# Reading a nanobody interface on a Streptomyces hydrolase

The starting design is a nanobody (VHH) that sits against a helix and a neighboring strand of its target, an alpha/beta fold hydrolase from Streptomyces.

Target sequence: MAALELSIWASLGRTAPGGELIETMVAENAVRRIAAESLLAHFPDRDAASRLREIAVPVLVVHGDQDHPEIAAIADRLVADLPDAHGVVVPAADHYLPLRSPERLVDLLLGHLA

Starting design: QVQLQESGGGLVQAGGSLRLSCAASGRTSDLLNMGWFRQAPGKEREFVAAILLRSGRTKYVDSVKGRFTISRDNSKNTVYLEMNSLKPEDTAVYYCGAADPYYYSLRDYGYYDYWGQGTQVTVSS

Co-folded model of the target and the binder:
């Protein structure tokens, strides 16, 4: 379970920045998922994907170039469908981008908020 | 370095059709999106349509929806703008733009890194 999850989402591995922390987090989450009972999920009558045009503020969409292909597809949908969005592809980052490139993420957030 | 070459412009009667082409050459494998902008005399360059090259997703300005179609042929590094039901207000120089892989926006021309020379479209009433 944890090894498969790491291979899919943490494709840069443990030797890249943040790797040991990522492995610890994934191992801890795998244990919790095994122990967890099914939780009742409530889905709104109108999901967020059908409501993207209601988001009138500027949106920054950030993902890593080593993330799963489905994440890139989601980013493309957001950039295309949101009224005012632009995308950033961060090199050498997978799904755990905040742990792989924390300083780059901070810079992007500060630039967006200025 | 990427070079963009537009073609297909011309003079057409209102209600007519044109198909613009934009061929990309050079280091094209890293491009994320390509798009079309237009500029009428005395006006600012405005967004028309764009396509994300990896997914094929598109965005259009409202005034052209249902009339214009952007498409791609990645094997030829070319995008097309099929323009139908043309109106005199569509008269402009049409520019093709492309964006590098790191920063992109479909509608904001400031995020496009490469531009063609433009092709004139004139729609007579």
């Amino acid at each position: 379970m944890a090894a498969l999850e790491l291979s899919i989402w943490a494709s840069l591995g443990r030797t890249a920045p943040g790797g040991e922390l990522i492995e610890t987090m994934v191992a801890e989450n795998a244990v919790r998922r095994i122990a967890a009972e099914s939780l009742l999920a409530h889905f709104p009558d109108r999901d967020a994907a059908s409501r993207l045009r209601e988001i009138a503020v500027p949106v920054l969409v950030v993902h890593g170039d080593q993330d799963h292909p489905e994440i890139a597809a989601i980013a493309d949908r957001l950039v295309a469908d949101l009224p005012d969005a632009h995308g950033v592809v961060v090199p050498a980052a997978d799904h755990y981008l905040p742990l792989r490139s924390p300083e780059r993420l901070v810079d992007l957030l500060l630039g967006h908020l200025a | 370095q990427v070079q963009l070459q537009e073609s297909g412009g011309g003079l057409v009667q209102a209600g007519g059709s044109l198909r613009l082409s934009c061929a990309a050459s050079g280091r094209t494998s890293d491009l994320l999106n390509m798009g079309w902008f237009r500029q009428a005399p005395g006006k600012e360059r405005e967004f028309v349509a764009a396509i994300l090259l990896r997914s094929g997703r598109t965005k259009y300005v409202d005034s052209v929806k249902g009339r214009f179609t952007i498409s791609r042929d990645n094997s030829k590094n070319t995008v097309y703008l099929e323009m139908n039901s043309l109106k005199p207000e569509d008269t402009a120089v049409y520019y093709c733009g492309a964006a590098d892989p790191y920063y992109y926006s479909l509608r904001d021309y400031g995020y496009y890194d490469y531009w063609g020379q433009g092709t004139q479209v004139t729609v007579s009433s």

All structures here are modeled, so read every effect on binding as a prediction rather than a measurement. Residues are numbered sequentially along each chain, not by an antibody scheme.

The binder's CDR2 covers the helix. Its L52, R54 and S55 gather around target D76, its R57 lies against target R77 and A80, and its K59 hydrogen-bonds to the backbone of target A80 and L82.

CDR3 follows the strand, with binder Y102 and Y104 making backbone-to-backbone hydrogen bonds to target V89 and G87, respectively. Binder L106 rests on target V79 and A80, and binder R107 bonds to the backbone of target P83. This design is the first running best.

## 1. R57L and Y104E

This candidate's predicted affinity sinks below the running best. It cannot be placed reliably on the target, so only the old contacts offer clues.

Leucine at binder 57 removes a positive charge near target R77, which should be harmless or helpful. Glutamate at binder 104, however, puts a charge where an aromatic ring lies against target V79 and G87. Burying that charge may be costly, although the two mutations are not tested separately.

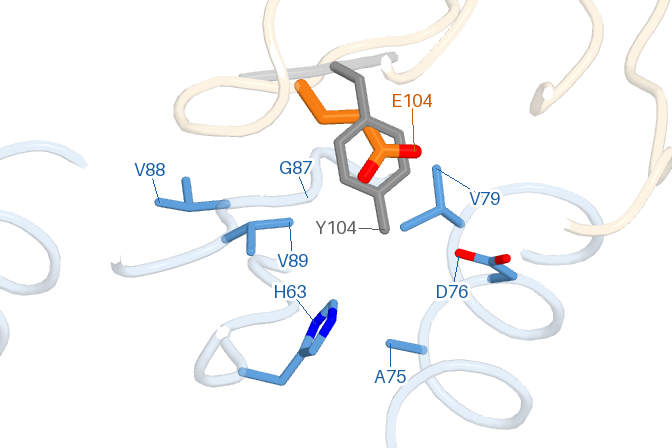
Y104E near target V79 and G87, with the old side chain in gray, the new one in orange and target residues in blue. Each close-up shows one of several predicted models, with close polar atoms joined by dashes; the discussion ignores those that don't recur across predictions.

## 2. K59R and L106I

Against the target, this candidate is predicted to perform worse than the running best, and its position is uncertain.

Both mutations look conservative, but both alter shape. Binder K59 offers a compact amine to the backbone of target A80 and L82, whereas arginine ends in a broad, flat group. Isoleucine branches closer to the backbone than binder L106 and may fit target V79 and A80 less well.

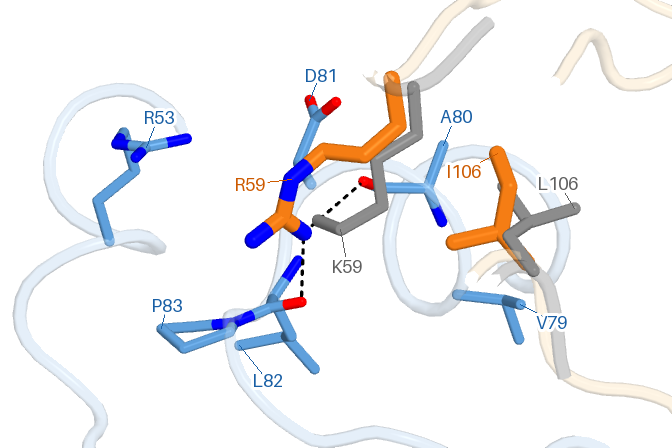
K59R and L106I beside target V79, A80 and L82.

## 3. S105G and L106F

Under S105G and L106F, the computed affinity moves downward, and no dependable binding arrangement emerges.

Glycine removes the binder side chain that touches target H86 and makes the loop more flexible. Phenylalanine brings a larger, rigid ring to the leucine's place against target V79 and A80. Crowding there is plausible, but neither mutation can be blamed individually.

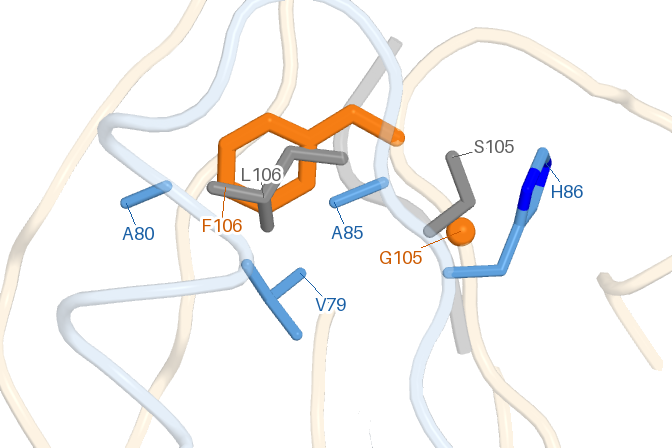
L106F and S105G with target V79, A80, A85 and H86.

## 4. L52H, R54W and S105V

Together, these mutations seem to hurt predicted binding badly. The model cannot settle where the candidate sits.

In the running best, binder R54 forms a salt bridge with target D76 and a hydrogen bond with target H63. Tryptophan cannot supply that charge. Meanwhile, histidine makes binder 52 more polar beside target D76, and valine adds a branch beside target H86. Any of these could contribute.

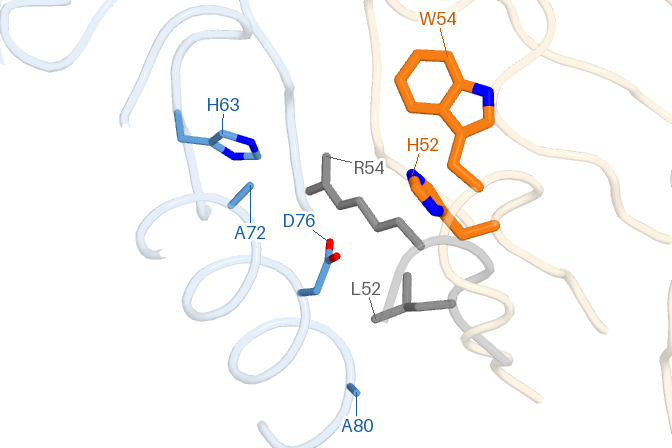
R54W and L52H near target H63, A72 and D76.

## 5. R57P and Y102G

In this candidate, modeled recognition of the target is better.

Binder R57 holds its positive charge close to target R77. Proline instead nestles against target D76 and R77 without that charge, plausibly relieving repulsion. Binder G102 gives up the tyrosine's contact with target P91 but keeps the bond to target V89, which needs only backbone atoms. Binder Y104 also gains a hydrogen bond to target D76 and contact with target V89.

The credit cannot be divided, and both mutations enter the running best.

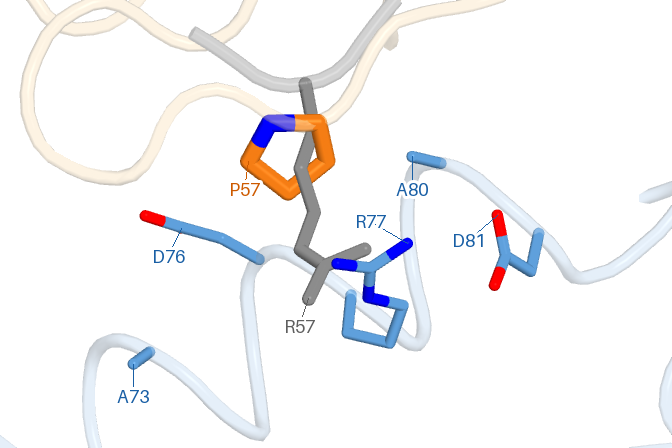
R57P beside target D76, R77 and A80.

## 6. L52T, S105I and Y111D

This candidate's affinity is expected to fall far below the running best, and there is no trustworthy picture of its contacts.

Threonine offers target D76 less packing surface than binder L52 does. Binder S105 and Y111 both touch target H86, so a bulkier isoleucine and a short, charged aspartate remake that histidine's surroundings. The loss may reflect disturbing the helix and strand contacts at once.

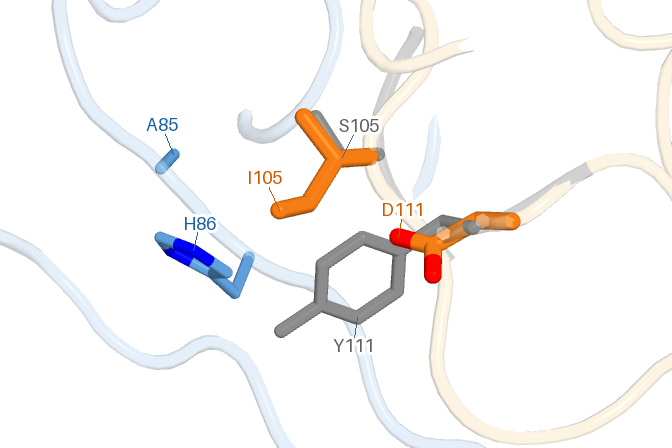
S105I and Y111D near target A85 and H86.

## 7. L52F

The L52F candidate is predicted to outperform the running best against the target.

Leucine at binder 52 lies against target D76. Phenylalanine keeps that contact and also reaches target V79, suggesting that the larger ring covers more of the helix's nonpolar surface. Elsewhere, binder P101 comes to rest on target V89, and binder Y104 loses its hydrogen bond to target D76.

Because this mutation comes alone, the gain belongs to it. L52F is carried forward.

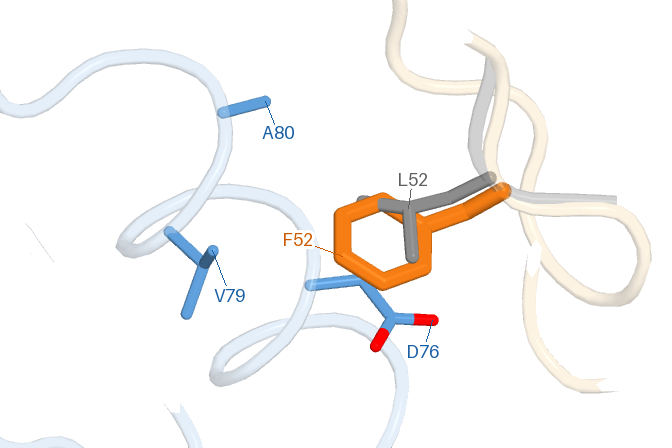
L52F with target D76, V79 and A80.

## 8. Y104H, S105G and Y111R

With these mutations, the binder's modeled affinity moves upward.

Binder H104 gives up the tyrosine's packing against target V79 and V89, but keeps the backbone pairing with target G87 and adds a hydrogen bond to that residue's backbone. Binder G105 and R111 only graze target H86, where their predecessors pack. In their place, binder D108 hydrogen-bonds to target H86, while binder Y103 leaves target L108 and gains target L60 and H86.

The loop appears to find a better fit along the strand. S105G also occurs in the weaker candidate 3, so its own effect is unclear. All three mutations are carried forward.

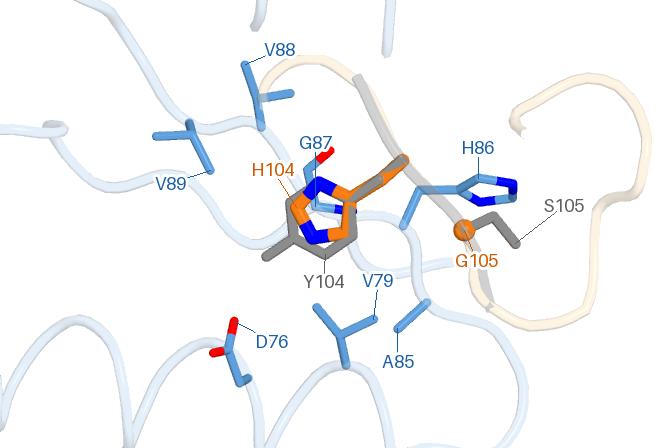
Y104H and S105G along target H86, G87, V88 and V89.

## 9. L32F and F52Y

This pair seems to do serious harm to predicted binding.

Binder F32, in CDR1, presses on target V89, which the leucine only brushes. Binder Y52 retains contact with target D76 and V79, and binder R54 gains bonds to target H63 and D76. However, binder S55 and P101 lose their packing against target A73 and V89, and binder H104 loses its added bond to target G87.

This mixed exchange does not readily explain so large a drop.

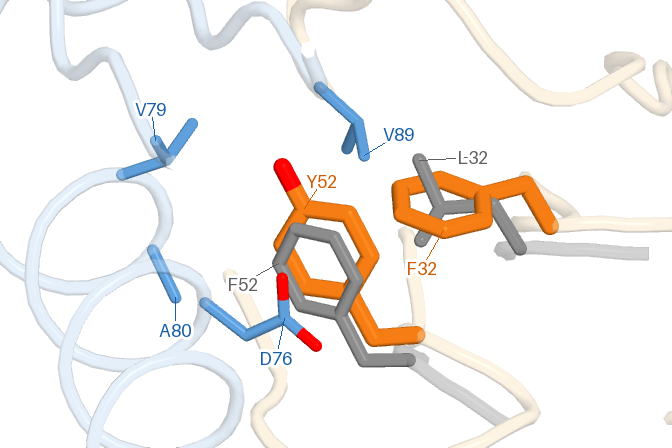
F52Y and L32F with target D76, V79 and V89.

## 10. P57S and Y109G

In this candidate, predicted recognition of the target is about the same, so the running best stays.

Binder S57 keeps contact with target D76 but not target R77. Binder 109 has no consistent target contact as either tyrosine or glycine. Binder L32 and R54 pick up contacts without an evident net benefit. Serine's apparent adequacy suggests that losing the arginine at binder 57 may matter more than gaining proline's ring.

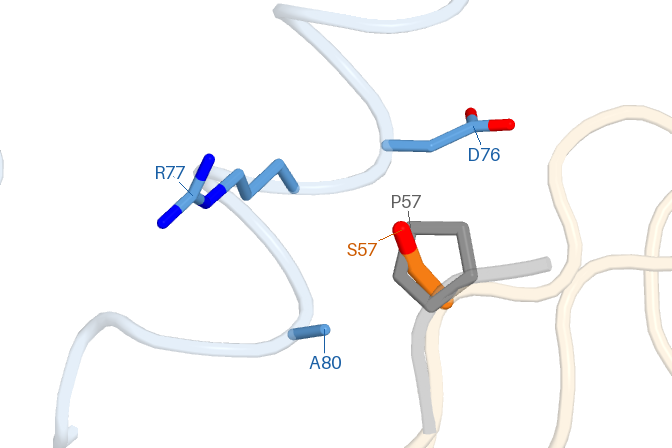
P57S near target D76, R77 and A80.

## 11. G102L, R107F and D108Y

This candidate's computed affinity sinks far below the running best, and the binder shifts on the target.

Binder 102 loses its backbone bond to target V89. Binder F107 takes over that bond, abandoning the arginine's link to target P83. Binder Y108 lies against target H86 and V88 in place of the aspartate's hydrogen bond, and binder K59 loses its bond to target A80. The new aromatic packing apparently fails to compensate for the altered strand alignment.

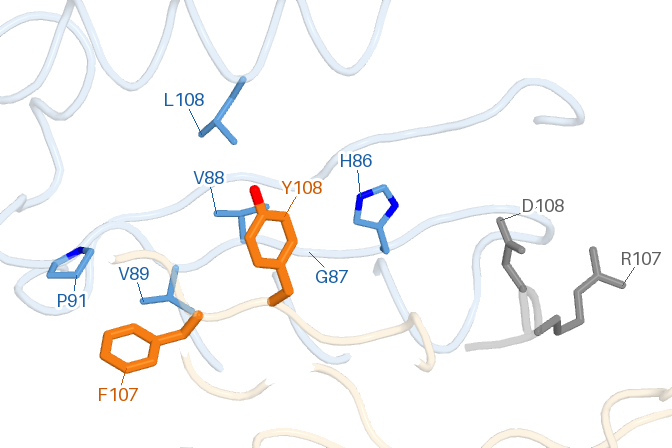
R107F and D108Y near target H86, V88, V89 and P91, with the old binder laid onto the new pose.

## 12. Y103G

Against the target, Y103G is expected to perform far worse than the running best. No convincing placement is found for it.

Binder Y103 spans target L60, H86 and V88, and glycine removes that whole side chain. This single mutation shows that the position matters in the model, probably through packing, though added loop flexibility could also contribute.

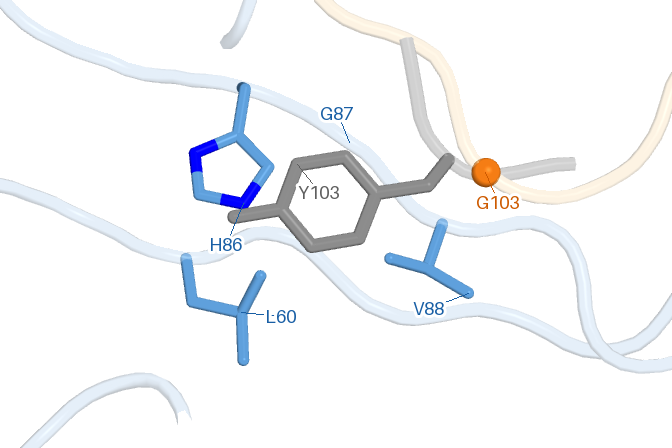
Y103G beside target L60, H86 and V88.

## 13. Y103F

Under Y103F, predicted affinity hardly moves, and the running best keeps its tyrosine.

Binder F103 covers the same target residues, L60, H86 and V88. Phenylalanine lacks only tyrosine's hydroxyl, so this result and the glycine result together suggest that the ring does the useful work.

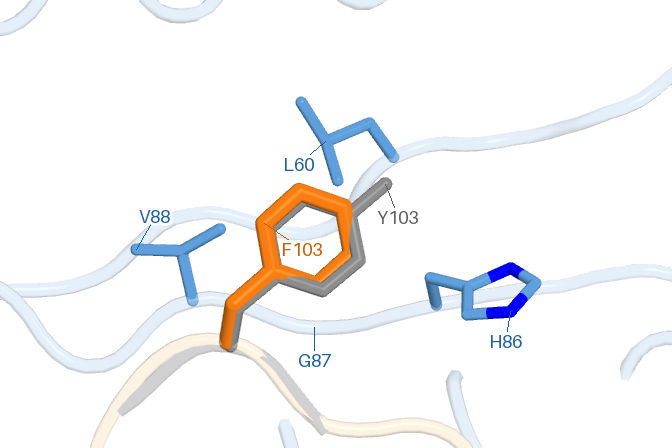
Y103F beside target L60, H86 and V88.

## 14. S55H, G102Q and R107D

These mutations appear to weaken modeled binding.

Binder H55 preserves the serine's hydrogen bond to target D76, and binder Q102 preserves the backbone bond to target V89. Binder D107, however, merely skims target P83. Arginine can donate a hydrogen bond to a backbone carbonyl and charged aspartate cannot, which may explain part of the loss. Binder K59 also trades its bond to target A80 for one to target P83.

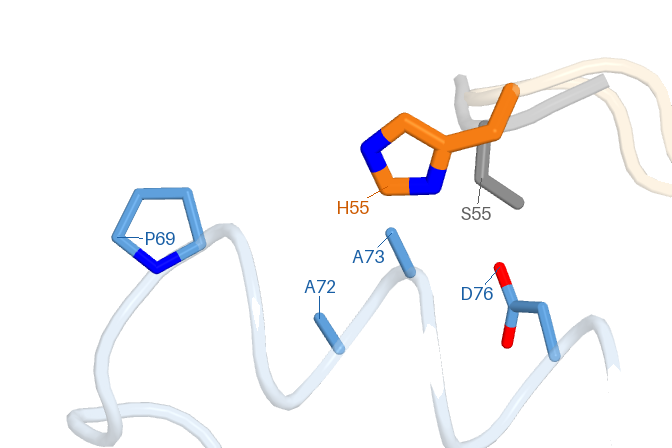
S55H near target A72, A73 and D76.

## 15. G102D and L106R

In this candidate, computed recognition of the target is far poorer, and the binder changes position.

Binder D102 keeps the backbone bond to target V89 and adds a bond to target H86. Binder R106 leaves the leucine's place on target A80 for a backbone hydrogen bond with target H86, while binder K59 loses its hold on target A80 and L82. A charged residue may be a poor match for the leucine's nonpolar site, though G102D could share the blame.

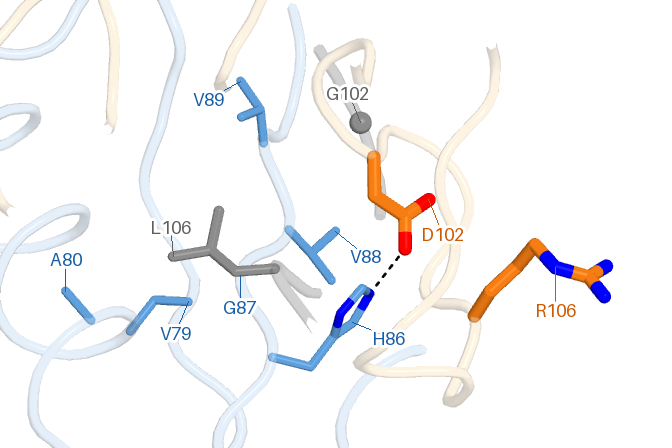
G102D and L106R with target A80, H86 and V89.

## 16. G102S, Y103F and L106K

This candidate's predicted affinity drops far below the running best, and its placement is unresolved.

Y103F is about neutral alone, so suspicion falls on the other mutations. Serine restricts the binder backbone where it pairs with target V89, and lysine brings a charge to the contact with target A80. Their effects cannot be separated.

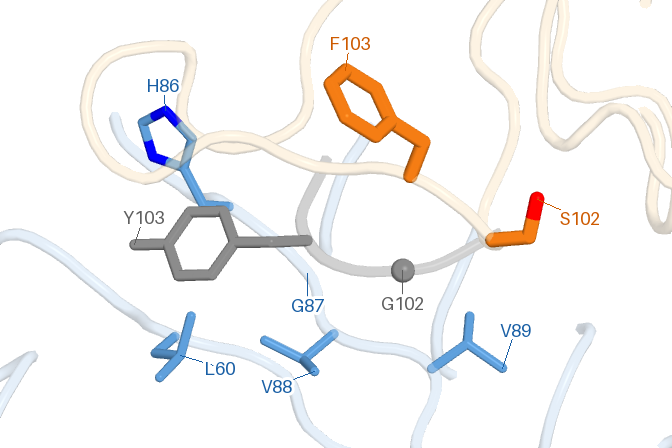
Y103F and G102S near target L60, H86, V88 and V89, with the variant laid onto the earlier design's pose.

## What this target wants from a binder

The overall best is candidate 8, which carries L52F, R57P, Y102G, Y104H, S105G and Y111R. It is predicted to bind far better than the start, with moderate confidence in its modeled interface.

Final design: QVQLQESGGGLVQAGGSLRLSCAASGRTSDLLNMGWFRQAPGKEREFVAAIFLRSGPTKYVDSVKGRFTISRDNSKNTVYLEMNSLKPEDTAVYYCGAADPGYHGLRDYGRYDYWGQGTQVTVSS

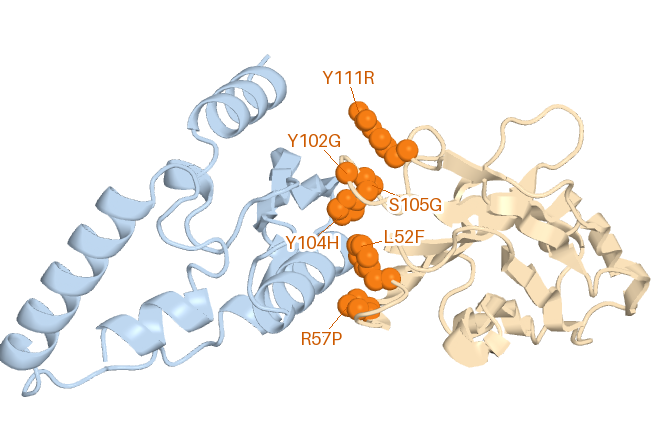
The final complex, with the target in pale blue, the binder in pale orange and side chains that differ from the start as orange spheres.

Along the helix, the predictions favor phenylalanine at binder 52 against target D76 and V79, and a small, uncharged residue at binder 57 near target R77. They also favor keeping the binder's hydrogen-bond donors: S55 for target D76, and K59 and R107 for the target backbone at and just past the helix's end.

Along the strand, they favor backbone pairing through binder G102 and H104, with an aromatic ring at binder 103 over target L60, H86 and V88. Binder P101 against target V89 and binder D108 bonded to target H86 complete that arrangement.

The clearest change to avoid is removing the ring at binder 103. The predictions also lean against replacing binder L106 or G102, or putting an acid at binder 104 or 107, although these warnings rest on combined mutations and are less certain.